The starting design was a 79-residue minibinder modelled with its third, fourth and fifth helices against the strands and loops of a ricin B lectin domain-containing protein from Paenibacillus larvae. All structures and binding outcomes described here were computed rather than measured.

Target sequence: MYQIVTALNDTSVVDLNRSDNEVTLWSNHGGDNQKWKFVYNRDKTAYQIKSVSDKNLVLAWNAIPNSKQVFATPNQYKEEHYWILEECKDGYYIIKNKKDPTLVLDVTDSKTANGTKIKVHPQHPPTEAIWNINAQKFKLRSVW

Starting binder sequence: QNLTPEEEAAAYASRIMNASSEQEAREVASKLTPPQAIRVNAALAAQGATDEQVDVVNLEMNPGSEEDDAEDRRQRRQQ

Backbone model:
């Protein structure tokens, strides 16, 4: 079990709002809705990221035209329900969508306020502003 | 020892794949940190590990996830 911690401040975490299945950034309170199970699939070489608060829900990209939405949804084993973990040299991860690996988890507008939406966005080049690069980097913190 | 993280992961993957029992494989996997387990998963896939061998690492990463892993295998077999 893990928390997914933003590189923007090393404290705020990816949070599931159980009332609407929205996925946002939130200050750490240790609730099960801030904990995730990472389950590897060898054929896809990718992970499903399952909610600890509801094991039927997986982190997913809403893969309709022009959508960048990330949400938690019942697991249907679709490609957009899987994520590739790319390790950075500094120990953070870039979390790429299996359906379109050019799209990665991103903290909207690089803001750390509670309720900031988590989305997918094209991965930034290394020449991008550091706060935009850090909006796409996450640390996995064990919580068991 | 001065193994690279990738060499270390390949060695752990080999130990899991060559274990004489599931208990032995789980003991190896139980010592992995989260970054090590992620690298070991990639190494297991590259070395041609079975779903059961990958599930050893998934279980240690995710206590109480046995039913979810079984469902993943069932869905794959139905393709």
């Amino acid at each position: 079990m893990y928390q997914i911690v933003t590189a923007l401040n090393d404290t705020s975490v990816v949070d599931l709002n159980r009332s609407d299945n929205e996925v946002t950034l939130w200050s750490n309170h240790g609730g099960d809705n801030q904990k995730w199970k990472f389950v590897y699939n060898r054929d896809k070489t990718a992970y499903q990221i399952k909610s600890v608060s509801d094991k039927n829900l997986v982190l997913a990209w809403n893969a309709i035209p022009n959508s960048k939405q990330v949400f938690a949804t019942p697991n249907q084993y679709k490609e957009e329900h899987y994520w590739i973990l790319e390790e950075c040299k500094d120990g953070y991860y870039i979390i790429k969508n299996k359906k379109d690996p050019t799209l990665v988890l991103d903290v909207t507008d690089s803001k750390t306020a509670n309720g900031t939406k988590i989305k997918v966005h094209p991965q930034h080049p290394p020449t991008e502003a550091i706060w935009n690069i850090n909006a796409q980097k996450f640390k996995l913190r064990s919580v068991w | 020892q001065n193994l690279t993280p990738e060499e270390e992961a390949a060695a752990y993957a080999s130990r899991i794949m060559n274990a004489s029992s599931e208990q032995e494989a789980r003991e190896v996997a139980s010592k992995l940190t989260p970054p090590q387990a992620i690298r070991v998963n990639a190494a297991l896939a590259a070395q041609g590990a079975t779903d059961e061998q990958v599930d050893v690492v998934n279980l240690e990463m995710n206590p109480g996830s046995e039913e979810d892993d079984a469902e993943d295998r069932r869905q794959r077999r139905q393709q």

Binder helix 3 lay against target Y2, Y40, R42, L85 and Y93, with a hydrogen bond to Y47 and a salt bridge to E87. Helix 4 ran along target V39, Y40 and R42 and reached the target's N terminus. The following loop met target K37 and F38, and helix 5 rested on target Y77. Each mutation was made in the best design so far, termed the incumbent, and compared with it.

## Step 1: A49D

Binder A49, in the loop between helices 3 and 4, formed a backbone hydrogen bond with target R42. A49D was a regression from the incumbent in predicted binding and was dropped. The variant could not be placed reliably on the target, so the cause was uncertain, but a nearby arginine was evidently not enough to make an acid favorable here.

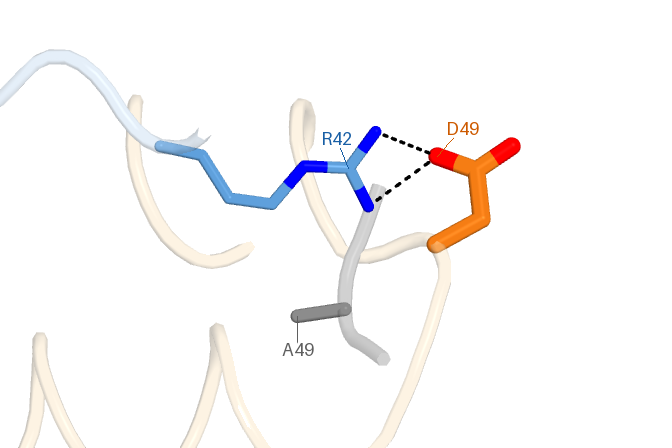
A49D beside target R42, with the old side chain in gray, the new one in orange and target residues in blue. Each close-up shows one of several predicted models, with close polar atoms joined by dashes; only those that persist from model to model count as bonds in the text.

## Step 2: N62Y

Binder N62, in the loop after helix 4, lay against target K37 and hydrogen-bonded to the backbone of target F38. With N62Y, predicted affinity worsened, and asparagine was kept. The tyrosine reached target M1, K37 and V52 but lacked the backbone bond, and binder N58 lost its packing against target V39 and Y40. These losses apparently outweighed new polar links from binder S65 and D69 to target K37.

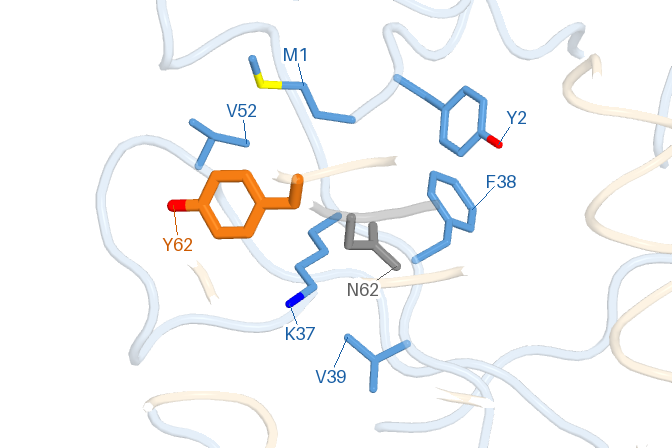
N62Y with target M1, Y2, K37, F38, V39 and V52.

## Step 3: R76Q

Binder R76, on helix 5, only grazed target N41. The effect of R76Q was to leave predicted affinity about the same, and the incumbent stood. The glutamine hydrogen-bonded to target N41 and leaned on target Y77. A polar group gives up bonds to water when it pairs with a partner, which may explain the lack of net gain.

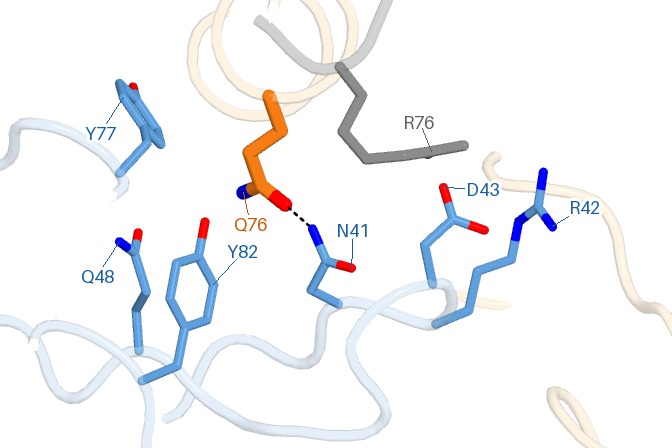
R76Q with target N41, R42, D43, Q48, Y77 and Y82.

## Step 4: D68Q

Binder D68, also on helix 5, made marginal contact with target K50 and K55. Swapped into the incumbent, D68Q did not appreciably alter modelled binding and was not adopted. The glutamine just brushed target K55, while binder S65 settled against target K37. The negative charge seemed to contribute little in this pose.

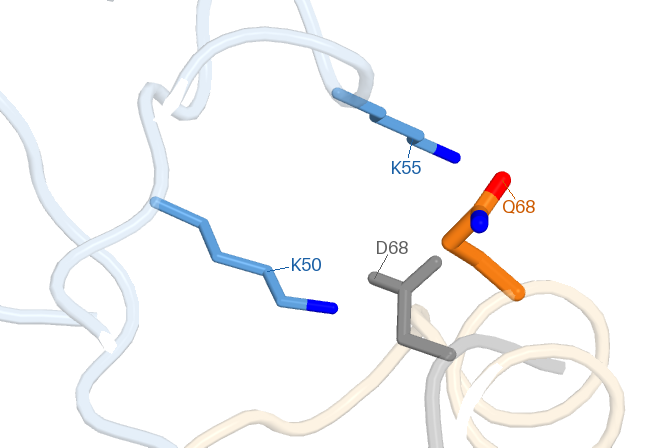
D68Q with target K50 and K55.

## Step 5: N58T

Binder N58, on helix 4, sat against target V39 and Y40 and hydrogen-bonded to the Y40 backbone. In this binder, N58T made little difference to predicted binding, so asparagine stayed. Threonine kept only the V39 contact, while binder S65 and D68 gained packing against target K37 and K55, respectively. The backbone bond thus appeared dispensable with this small polar replacement, perhaps because the other contacts compensated.

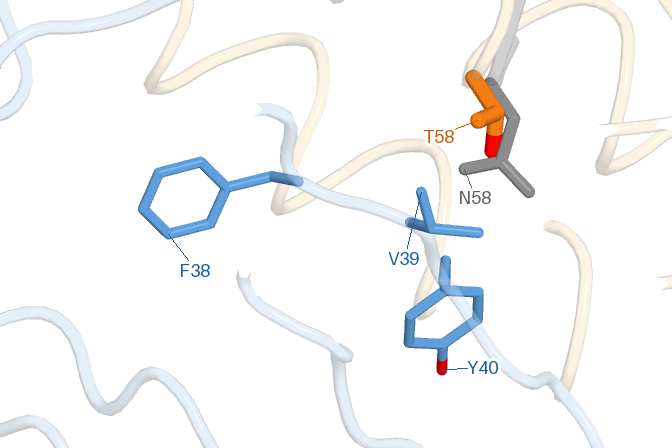
N58T with target F38, V39 and Y40.

## Step 6: N58F

N58F put an aromatic ring in place of the same amide, which bonded to the backbone of target Y40. This was a large regression from the incumbent in predicted binding, and it was rejected. No dependable pose emerged. The ring was plausibly too bulky and too nonpolar to lie beside the backbone of the target strand.

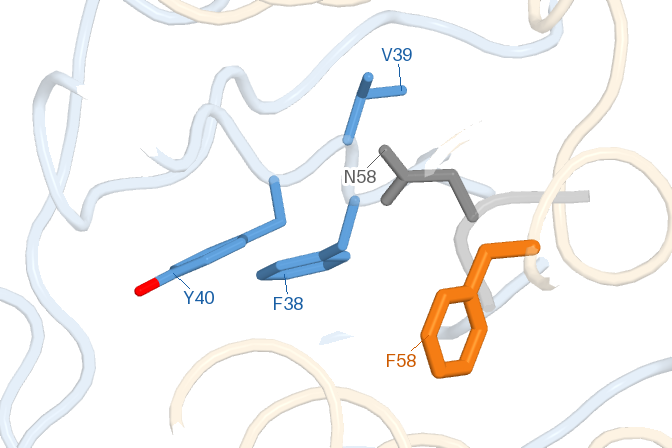
N58F, superimposed on the earlier design's pose, with target F38, V39 and Y40.

## Step 7: R39H

Binder R39, on helix 3, formed a salt bridge with target E87. With R39H, computed affinity worsened, and arginine was retained. The variant's position on the target was uncertain. Histidine is shorter than arginine and mostly uncharged at neutral pH, so it probably could not sustain the pairing.

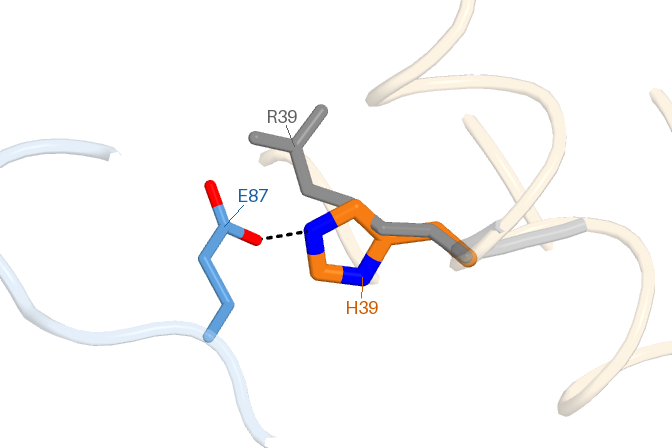
R39H with target E87.

## Step 8: A45V

Binder A45, on helix 3, presented its methyl group to target Y40 and R42. The effect of A45V was to raise predicted affinity, and the variant became the incumbent. Valine touched the same target residues. Its larger side chain presumably filled the space against the tyrosine ring and the aliphatic part of the arginine more completely.

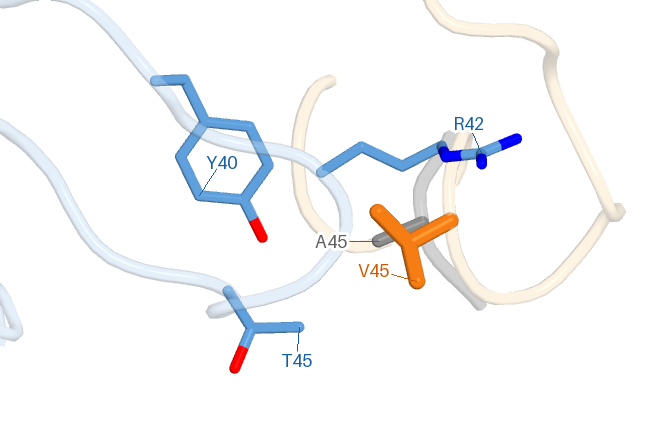
A45V with target Y40, R42 and T45.

## Step 9: N58V

Binder N58 still contacted target V39 and Y40 and bonded to the Y40 backbone. Swapped into the incumbent, N58V severely impaired predicted binding and was discarded. Valine preserved the packing but not the hydrogen bond, and binder M61 lost a backbone bond to target Y2. Because the similarly shaped threonine had been tolerated, polarity seemed to matter, although that variant had lacked A45V.

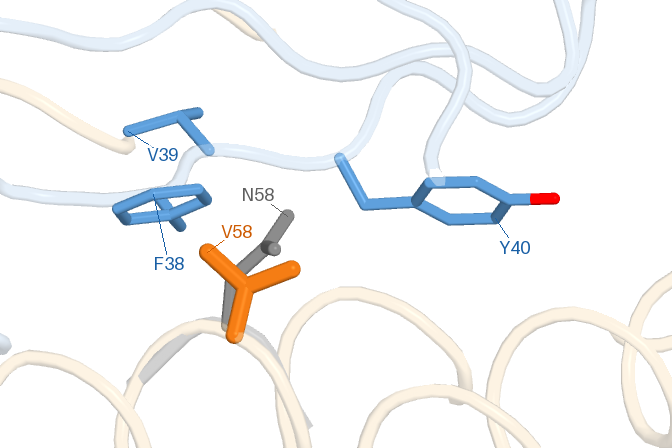
N58V with target F38, V39 and Y40.

## Step 10: A49D

A49D was next made alongside V45, again replacing the loop alanine that had a backbone hydrogen bond with target R42. In this binder, it sharply reduced predicted binding and was not kept. The model gave no trustworthy placement from which to read a cause. Aspartate was disfavored in both backgrounds, possibly because it disturbed the loop.

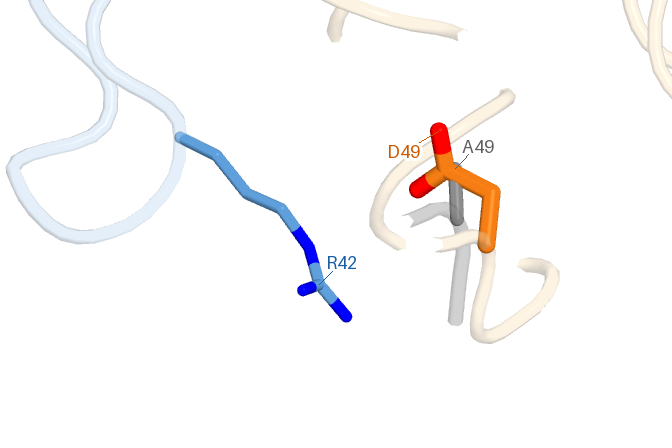
A49D with target R42.

## Step 11: N58L

N58L replaced the binder amide facing target V39 and Y40 with a hydrocarbon of similar shape. Predicted binding fell far below that of the incumbent, which remained in place. The binding mode was unresolved, but the result again suggested that this site needed polarity as well as fit.

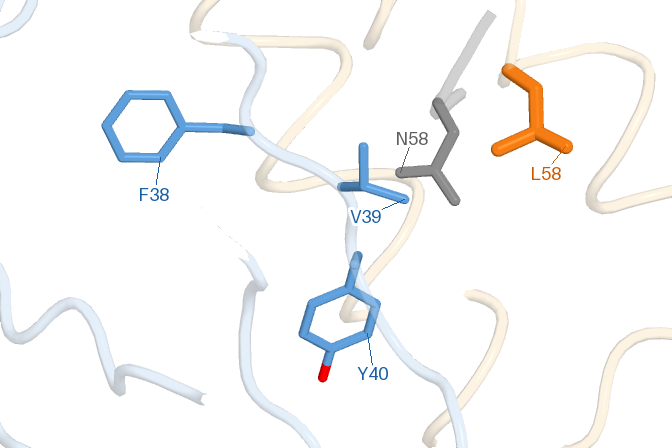
N58L, superimposed on the earlier design's pose, with target F38, V39 and Y40.

## Step 12: P34T

Binder P34, at the start of helix 3, rested against target Y2. With P34T, predicted affinity improved greatly, and the mutation was carried forward to give A45V+P34T. Threonine kept the packing, added a hydrogen bond to target Y2 and reached target L140. Elsewhere, binder S65 bonded to target K37 and binder R76 met target Y77, while binder M61 lost its backbone bond to target Y2. The gain likely reflected hydrogen bonding that proline could not offer, perhaps aided by the more distant adjustments.

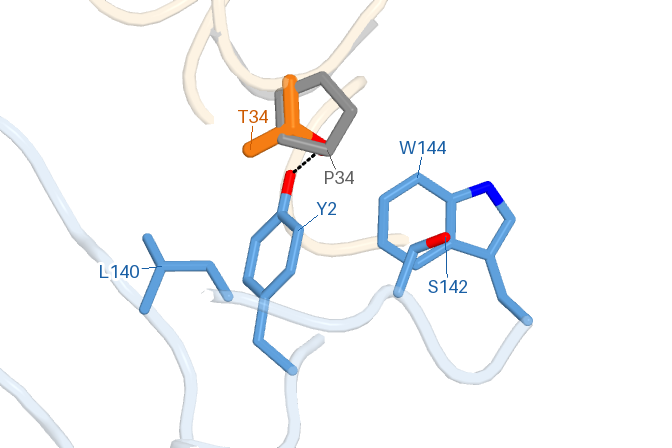
P34T with target Y2, L140, S142 and W144.

## Step 13: D68E

In the new incumbent, binder D68 formed salt bridges with target K37 and K55. Lengthening it by D68E kept predicted affinity roughly unchanged, and aspartate stayed. Glutamate retained the K37 bridge but merely lay against K55, and binder Q75 lost a hydrogen bond to target Y77. Together with D68Q, this suggested a position tolerant of different polar side chains.

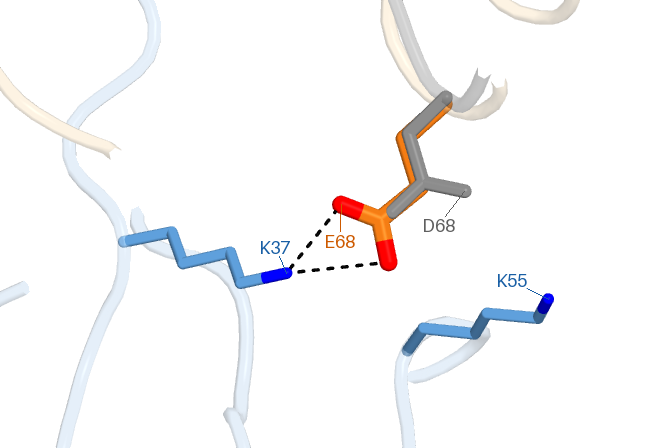
D68E with target K37 and K55.

## Step 14: T34A

Binder T34 hydrogen-bonded to target Y2 and contacted both Y2 and L140. Swapped into the incumbent, T34A impaired modelled binding, so threonine was kept. Alanine still touched target Y2 but lost the hydrogen bond and the L140 contact, and the bond from binder S65 to target K37 gave way to simple packing. The threonine side chain therefore seemed to contribute something beyond the removal of proline.

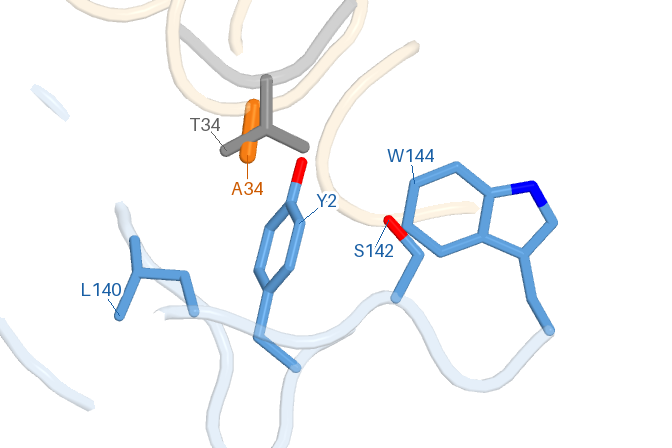
T34A with target Y2, L140, S142 and W144.

## Step 15: D69L

Binder D69, on helix 5, scarcely reached target V39. In this binder, D69L boosted predicted binding and joined the incumbent. Leucine packed against target V39, probably a better partner for that nonpolar side chain than a carboxylate had been. Binder M61 also gained contact with target Y47, and packing against target R42 passed from binder V54 to binder D51.

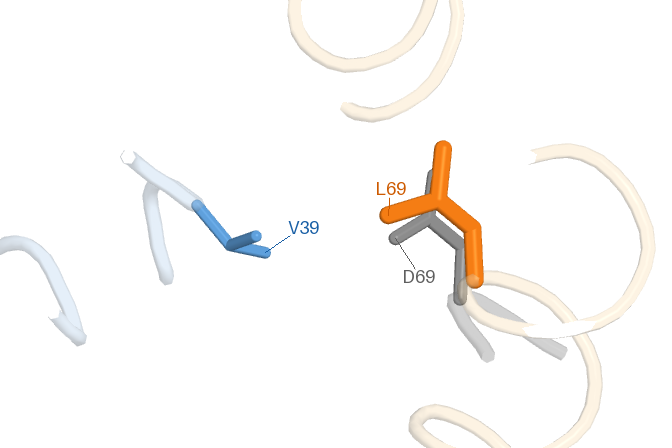
D69L with target V39.

## Step 16: N58L

With L69 present, N58L again replaced the binder asparagine that contacted target V39 and Y40 and bonded to the Y40 backbone. It was a large regression from the incumbent in predicted binding and was set aside. Leucine touched only target Y40, without the hydrogen bond, and binder M61 lost contact with target Y47. A like-charge approach between binder D51 and target D43 disappeared, but this apparently could not offset placing a nonpolar group beside the target backbone.

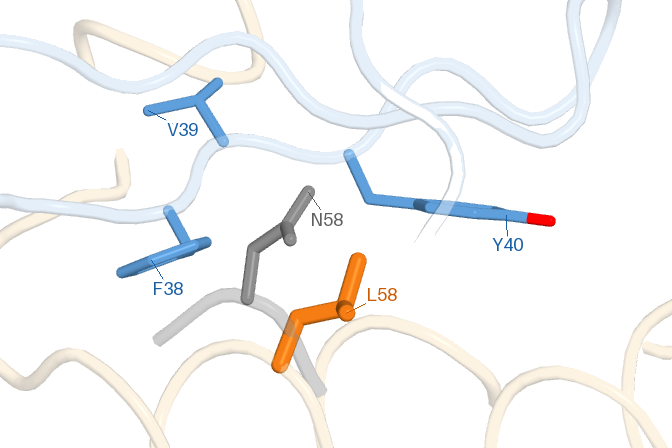
N58L with target F38, V39 and Y40.

## Step 17: I38A

Binder I38, on helix 3, nestled against target Y47, L85 and Y93. With I38A, predicted affinity worsened, and isoleucine was retained. Alanine only skimmed the tyrosines and no longer reached target L85, probably leaving this hydrophobic patch underfilled.

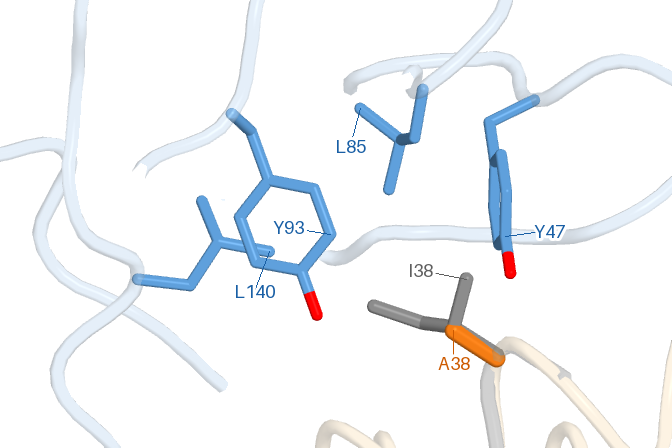
I38A with target Y47, L85, Y93 and L140.

## Final design and target preferences

The highest-ranked design was P34T+A45V+D69L. Its predicted binding was far better than that of the start, and its interface was modelled with confidence.

Final binder sequence: QNLTPEEEAAAYASRIMNASSEQEAREVASKLTTPQAIRVNAALVAQGATDEQVDVVNLEMNPGSEEDLAEDRRQRRQQ

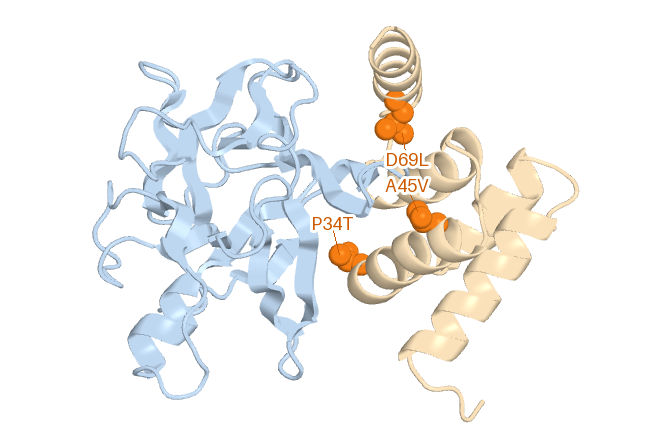
The whole final complex, with the target in pale blue, the binder in pale orange and the side chains that differ from the start as orange spheres.

The predictions favored a binder that covered the target's nonpolar side chains while staying polar beside its backbone. On helix 3, they preferred threonine at 34 to bond with target Y2, a large aliphatic residue at 38 for target Y47, L85 and Y93, arginine at 39 for target E87, and valine over alanine at 45 against target Y40 and R42. Along the strand spanning target K37 to Y40, they favored a small polar residue at binder position 58 (asparagine, with threonine about equal where tested), asparagine at 62 and leucine at 69. Binder N41, D51, V54, M61, D72 and Q75 also lined the interface but were not varied, while positions 68 and 76 accepted polar substitutions without predicted benefit.

The choices to avoid in the binder, according to the predictions, were hydrophobic residues at 58, aspartate at 49, tyrosine at 62, histidine at 39, proline or alanine at 34, and alanine at 38.